An isoleucine, greasy amid the acidic side chains of its helix, is the most distinctive residue of this site on the target, a universal stress protein. The binder is a nanobody of 113 residues. Nothing here has been measured: the structures and the effects on binding are all predictions.

Target sequence: MYEDILVPTDGSRGTMQAIEHALELAGANSTVHVLSVVDQRIYLAAGGDQQDAVIQSLRDDAIDAVEKCADECEGACDTTTAIREGVPHRVILEYADEHDIDVVVMGTHGRTGRDKLASLGSVTERVVENAHRPVLVVHIDE

Starting nanobody: DVQLVESGGGLVQPGGSLRLSCAASESITSKDRFAWYRQGPGEQRELVAVIFRKGSTIYADSVKGRFTISRDNAKNMVYLLMSNLRPEDTAVYYCNRVGGGPWGQGTQVTVSS

Computed backbone of the complex, before any changes:
């Protein structure tokens, strides 16, 4: 039984499928941690005079993502939510260490919807390579 | 249109408390989400706290355990209770609806010995 389950919601496809699998892992005393990361690499790349608008848009997206995922968990298990800014895989790994996460549940990134070759997104790949705990990777059909 | 006006800022000593208010110009409902942000000197505006449609909350790590966001839909108010204030909390504080429009004037909080 996993007590603390981390589901990163960094805007990748299939976050809802990852949540569904996390809920299947959760027991009565489990907490599902819904974490969205505002990717600083995106807004830093936007440049000076556009940066504020880009970061605000990314924050709004993160808030939406966290709320949708937390709503899916409502009534099924205890949920905690967080929004962080930084480099996604680093933030995910740091959060997992800080909260003694038992398992990280992440999705893959399918290429296009009909692509038969599975590909692992760069954030998921980095988390798998560097995690000191179980990582469950959910195949995403898109 | 919902217009939001921040108030309640001021000069406080380290360790002090302050309650910021955010008044909406029209009725707010359970469908609205609100957030507090702050911008320190020479810094980018950063997210401080969010209160979601169902009343759950998120806080920045730097303020967790010290700040509390709340809302009173009947009074069209959103609040930020700040406790154990530190000099690094010095900033202009802004309230906005998530996905909302232009920023307001904000309210200045200065924490100085």
């Amino acid at each position: 039984m996993y007590e603390d389950i981390l589901v990163p919601t960094d805007g990748s496809r299939g976050t809802m499928q990852a949540i569904e699998h996390a809920l299947e892992l959760a027991g009565a005393n489990s907490t599902v941690h819904v974490l969205s990361v505002v990717d600083q690499r995106i807004y830093l790349a936007a440049g000076g005079d556009q940066q504020d608008a880009v970061i605000q848009s990314l924050r709004d997206d993160a808030i939406d993502a966290v709320e949708k995922c937390a709503d899916e968990c409502e009534g099924a298990c205890d949920t905690t939510t967080a929004i962080r800014e930084g480099v996604p895989h680093r933030v995910i790994l740091e959060y997992a260490d800080e909260h003694d996460i038992d398992v990280v549940v992440m999705g893959t990134h399918g290429r296009t919807g009909r692509d038969k070759l599975a590909s692992l997104g760069s954030v998921t790949e980095r988390v798998v390579e560097n995690a000191h705990r179980p990582v469950l990777v959910v195949h995403i059909d898109e | 249109d919902v217009q939001l006006v921040e108030s309640g800022g001021g000069l406080v000593q380290p360790g002090g408390s302050l309650r910021l208010s955010c008044a909406a110009s029209e009725s707010i409902t359970s469908k609205d989400r609100f957030a507090w942000y702050r911008q320190g000197p020479g810094e980018q505006r950063e997210l401080v706290a969010v209160i979601f449609r169902k009343g759950s909350t998120i806080y920045a790590d730097s303020v967790k355990g010290r700040f509390t966001i709340s809302r009173d839909n009947a009074k069209n108010m959103v609040y930020l209770l700040m406790s154990n204030l530190r000099p690094e909390d010095t900033a202009v504080y802004y309230c906005n609806r998530v996905g909302g429009g232009p920023w307001g004037q904000g309210t200045q909080v200065t924490v100085s010995s």

Residues are numbered sequentially, without an antibody numbering scheme. The target's I63 shares its helix with D60, D64, V66, E67 and D71, and a strand carrying T80 to R84 runs alongside. Each mutant is built on and compared with the reference, the best design so far, which at first is the starting nanobody.

## Mutant 1: R33Y

R33Y is predicted to impair binding severely. In the reference, R33 of CDR1 forms salt bridges with the target's D64 and E67. Tyrosine can donate a hydrogen bond but has no positive charge to offer these carboxylates, which may be why the mutant finds no reliable docking position.

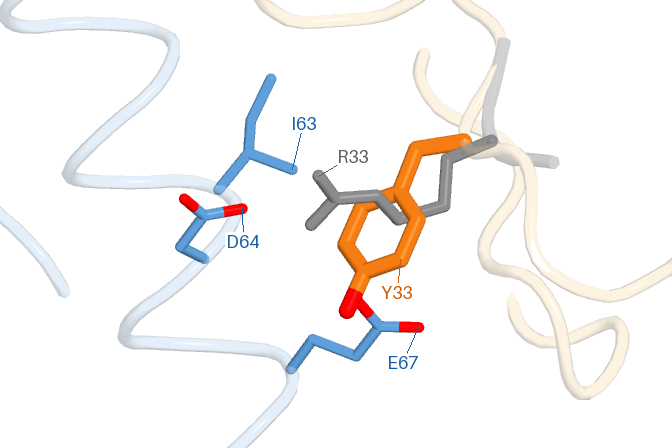
R33Y is overlaid on the reference pose near target I63, D64 and E67, with the old side chain gray, the new one orange and target residues blue. The close-ups each come from a single predicted structure, whose polar contacts are dashed; only those that persist from model to model count as bonds in the text.

## Mutant 2: R33Y/V98W

The pair R33Y/V98W is also predicted to bind much worse. V98 in CDR3 normally rests against the target's I63, but this mutant cannot be placed with confidence. R33Y is damaging enough alone, so we learn only that the larger tryptophan does not rescue it.

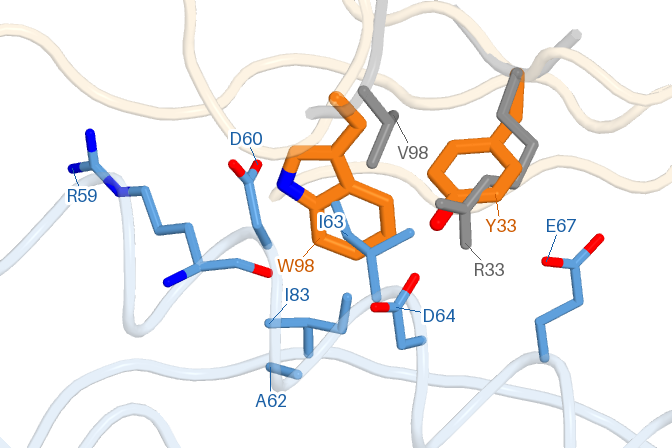
R33Y/V98W is overlaid on the reference pose beside target D60, I63, D64, E67 and their neighbors.

## Mutant 3: F52W/R53I

With F52W/R53I, both in CDR2, predicted binding is far worse. F52 lies against the target's I63 and E67, while R53 holds E67 through a salt bridge and a backbone hydrogen bond. No dependable complex emerges for the mutant. Added bulk, lost charge or both could be responsible.

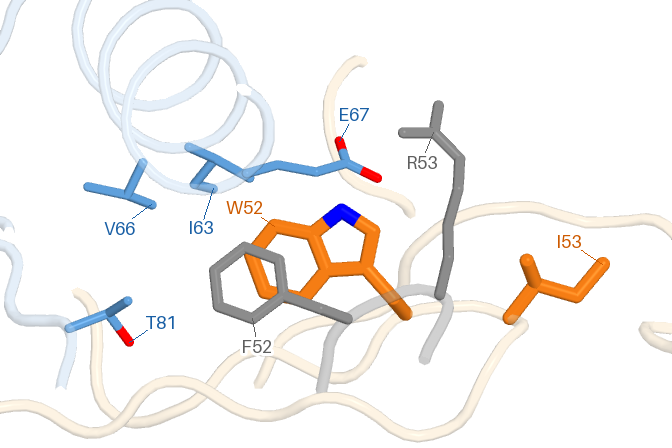
F52W/R53I is shown with target I63, V66, E67 and T81.

## Mutant 4: R33P/I58L

R33P/I58L is predicted to impair binding greatly. In the reference, I58 of CDR2 covers the target strand at T81, A82 and I83; the mutant's placement is uncertain. Proline removes the charge at position 33 and constrains the backbone, but its effect cannot be separated from that of leucine.

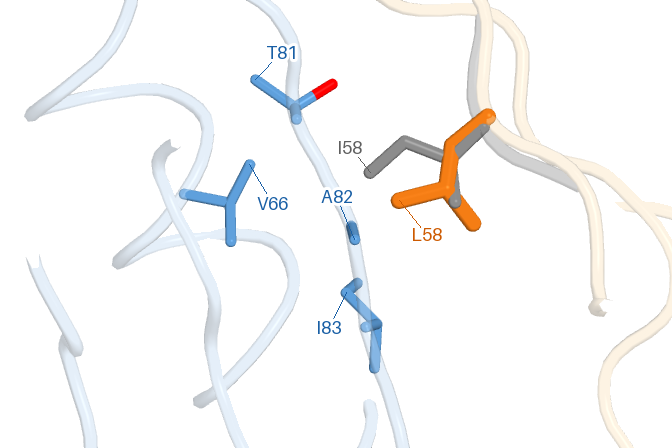
I58L is overlaid on the reference pose near target V66, T81, A82 and I83.

## Mutant 5: R53H

The R53H mutant is predicted to bind worse. Histidine hydrogen-bonds to the target's E67 but loses arginine's salt bridge and backbone hydrogen bond. New contacts elsewhere, from binder L47 to target I63 and I83 and from binder G99 to target D60, do not compensate. A shorter, mostly neutral side chain is probably a poorer partner for the glutamate.

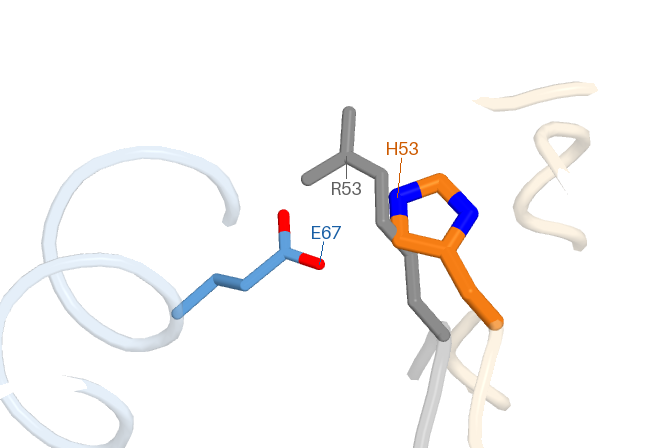
R53H is shown with target E67.

## Mutant 6: I58V

I58V is predicted to improve binding. Valine, one carbon smaller, still covers the target's T81, A82 and I83. Nearby, binder L47 now reaches target I83 and binder F52 reaches target V66, although binder K54 trades its salt bridge with target D71 for simple packing. The smaller side chain may let the surfaces settle together more closely. This mutant becomes the reference.

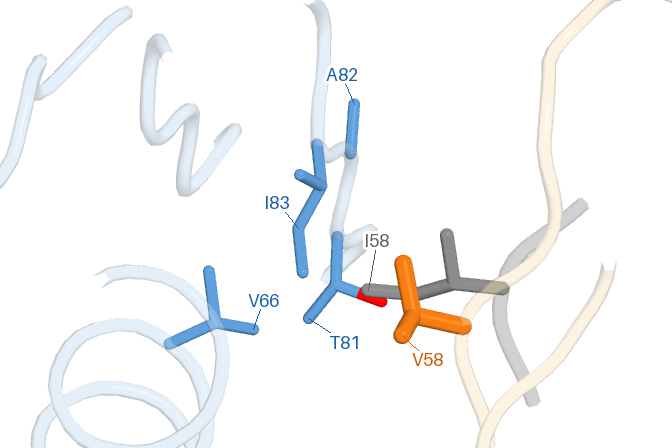
I58V is shown with target V66, T81, A82 and I83.

## Mutant 7: S56G

S56G in CDR2 is predicted to bind better. Neither serine nor glycine makes a lasting contact with the target, so contacts do not explain the gain. Glycine permits backbone angles that other residues disfavor and might relax the loop. The substitution joins I58V in the reference.

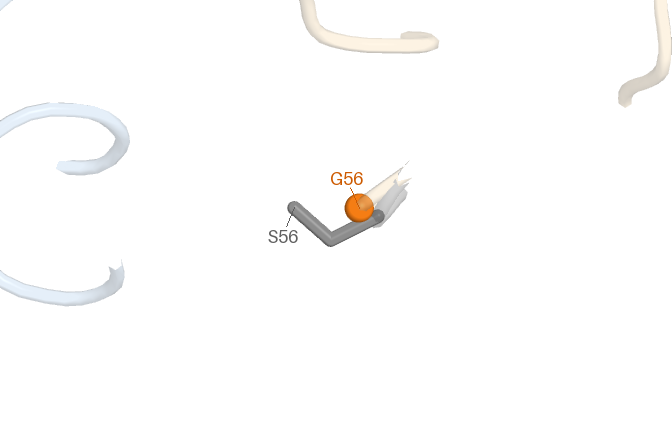
S56G is shown with no target residue close enough to draw.

## Mutant 8: V98F

A large loss of binding is predicted for V98F. In the current reference, V98 fits against the target's D60 and I63. With phenylalanine there is no convincing docked arrangement, which suggests too little room for an aromatic ring against the helix.

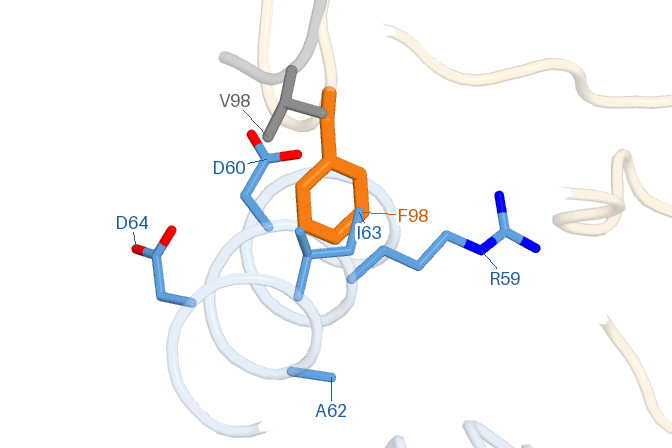
V98F is overlaid on the reference pose beside target R59, D60, A62, I63 and D64.

## Mutant 9: G99S

G99S is predicted to bind far worse. G99 in CDR3 only grazes the target's D60, whereas serine forms both side-chain and backbone hydrogen bonds to it. These contacts do not account for the result, and they show that added hydrogen bonds need not mean a better design.

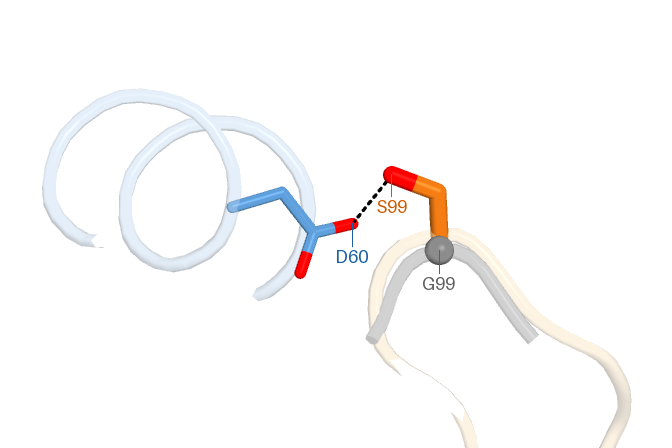
G99S is shown with target D60.

## Mutant 10: F52P

Predicted binding is severely impaired by F52P. The phenylalanine now spans the target's I63, V66 and E67, and without it the complex is poorly defined. Proline offers much less surface and lacks a backbone NH, so it may distort CDR2 as well as reduce packing.

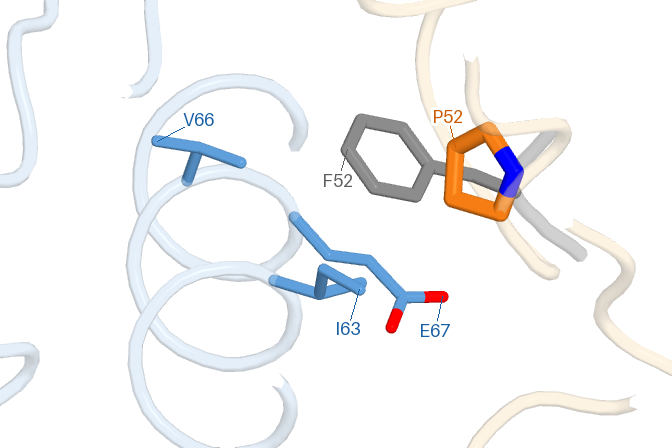
F52P is shown with target I63, V66 and E67.

## Mutant 11: V58N

V58N is predicted to leave binding essentially unchanged. Like valine, asparagine lies against the target's T81 and I83, and it adds hydrogen bonds to T81 and the backbone of A82. The edge of this strand appears to accept a compact polar residue as readily as a compact nonpolar one. The reference keeps valine.

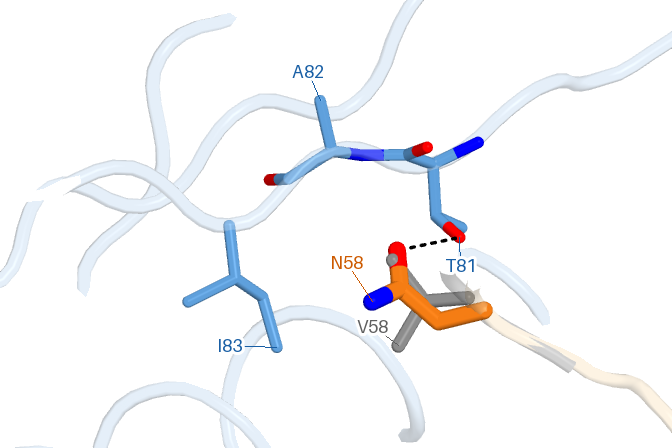
V58N is shown with target T81, A82 and I83.

## Mutant 12: R33I

The R33I mutant is predicted to bind much worse. Isoleucine cannot replace arginine's salt bridges to the target's D64 and E67, and no clear binding mode remains. An aliphatic residue fares as poorly as the aromatic one did, pointing to a need for arginine's charge and reach.

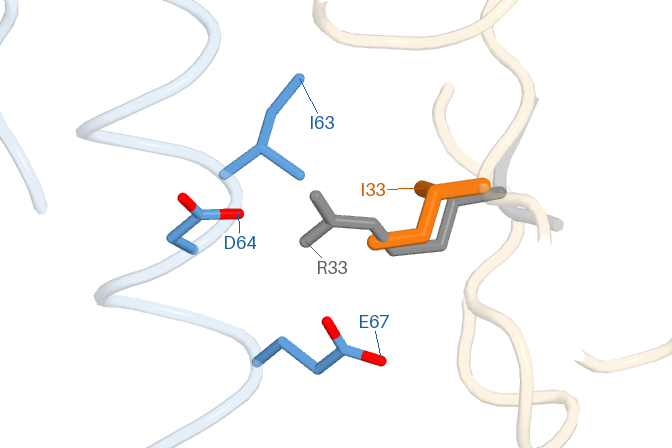
R33I is overlaid on the reference pose near target I63, D64 and E67.

## Mutant 13: G99N

For G99N, predicted binding is about the same. Asparagine rests against the target's D60, which glycine scarcely reaches, and binder R33 gains packing against target E67. Position 99 can therefore accommodate a side chain, though the contacts do not reveal why asparagine is tolerated and serine is not. Glycine stays in the reference.

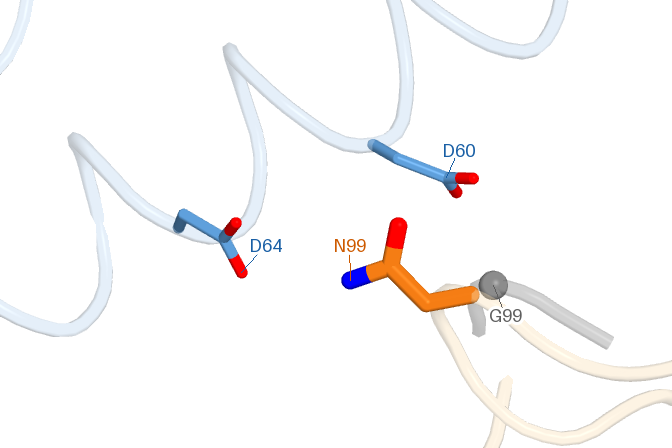
G99N is shown with target D60 and D64.

## Mutant 14: F52L/G99K

Together, F52L/G99K are predicted to improve binding. Leucine keeps phenylalanine's contact with the target's E67 but gives up I63 and V66. Lysine lies along target D60 and forms a salt bridge with target D64, while the binder's framework K64 gains a hydrogen bond to target T80. Extra positive charge against the acidic helix is a plausible explanation, but neither substitution is tested alone. Both enter the reference.

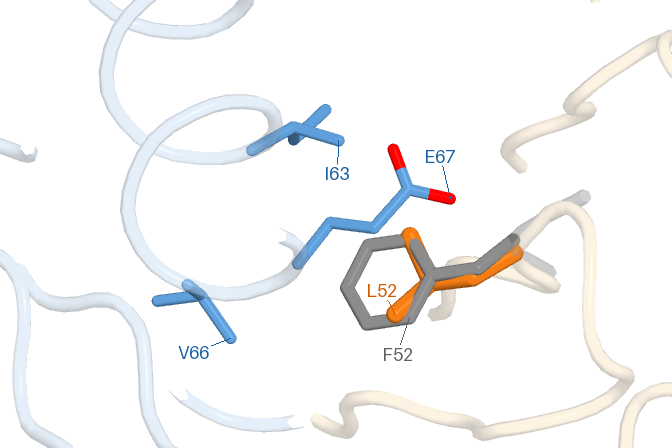
F52L is shown with target I63, V66 and E67.

## Mutant 15: V98G

V98G is predicted to impair binding. Valine's packing against the target's D60 and I63 shrinks to a glancing contact with D60. Binder R33 and L47 now touch I63, without making up the difference. Taken with V98F, this suggests a space that needs filling, but only by a modest side chain.

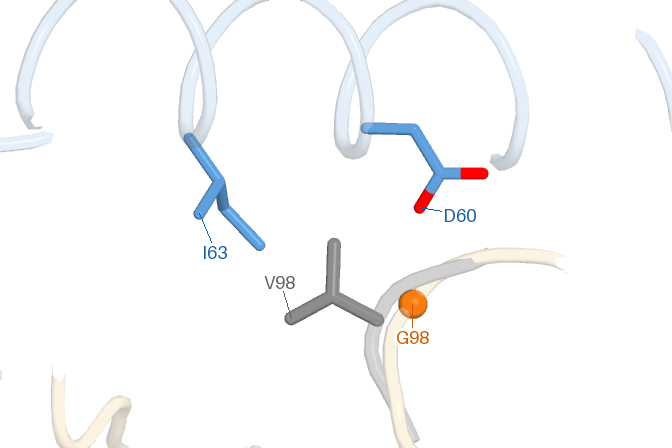
V98G is shown with target D60 and I63.

## Mutant 16: R53N/V58L

Much worse binding is predicted for R53N/V58L. Asparagine retains the backbone hydrogen bond to the target's E67 but not the salt bridge. Leucine touches target V66 and I83, leaving T81 and A82. The binder's L47, T57 and K64 also lose their contacts with target I83, T81 and T80, respectively. Both the lost charge and the looser hold on the strand may contribute.

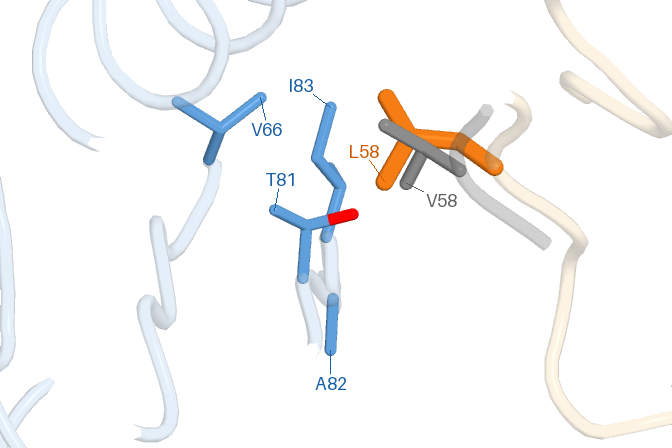
V58L is shown with target V66, T81, A82 and I83.

## Mutant 17: R33N/K99G

R33N/K99G is predicted to bind far worse. It removes the side chains that pair with the target's D64, along with R33's bridge to target E67, and the mutant has no trustworthy docking position. Earlier references dock with G99, so R33N is the likelier cause, although it is not isolated here.

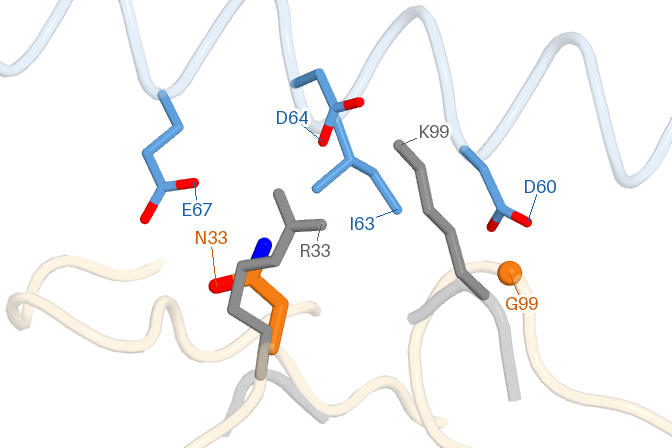
R33N/K99G is overlaid on the reference pose near target D60, I63, D64 and E67.

## What the target wants

The best design is mutant 14, which carries F52L/S56G/I58V/G99K. It has a confidently modelled interface and is predicted to bind far better than the starting nanobody.

Final nanobody: DVQLVESGGGLVQPGGSLRLSCAASESITSKDRFAWYRQGPGEQRELVAVILRKGGTVYADSVKGRFTISRDNAKNMVYLLMSNLRPEDTAVYYCNRVKGGPWGQGTQVTVSS

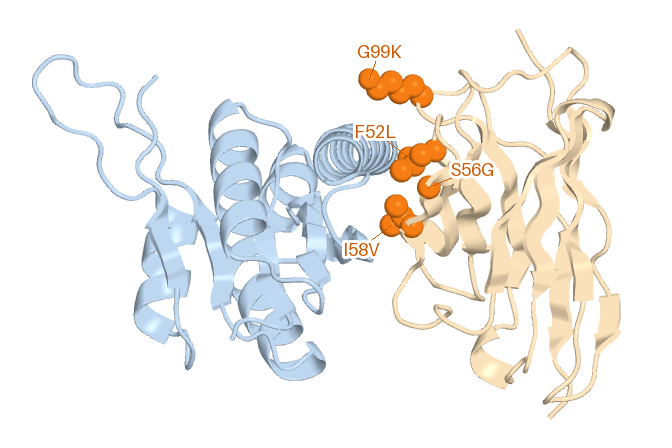
The final complex is shown with the target pale blue, the binder pale orange and the side chains that differ from the start as orange spheres.

The predictions favor long, positively charged side chains facing the acidic helix. Binder R33 pairs with target D64 and E67, and binder R53 with E67; every mutant that replaces either arginine ranks lower. Binder K99 adds a bridge to target D64, though its benefit is seen only alongside L52, and binder K54 pairs with target E74.

Nonpolar contacts are best kept modest in size. Binder V50 and V98 cover the target's I63, and valine at 98 is preferred to both glycine and phenylalanine. Binder position 58 favors a compact residue, valine or asparagine, against target T81 to I83. Leucine serves at 52, and glycine is favored at 56 despite making no steady contact. The framework completes the interface, with binder Y37 and W103 on target Q56, L47 on target I83, D61 paired with target R84, and K64 bonded to target T80 and T81, though none of these is tested by substitution.

The predictions argue against neutral residues at binder positions 33 and 53, proline at 52, an aromatic ring or no side chain at 98, and serine at 99.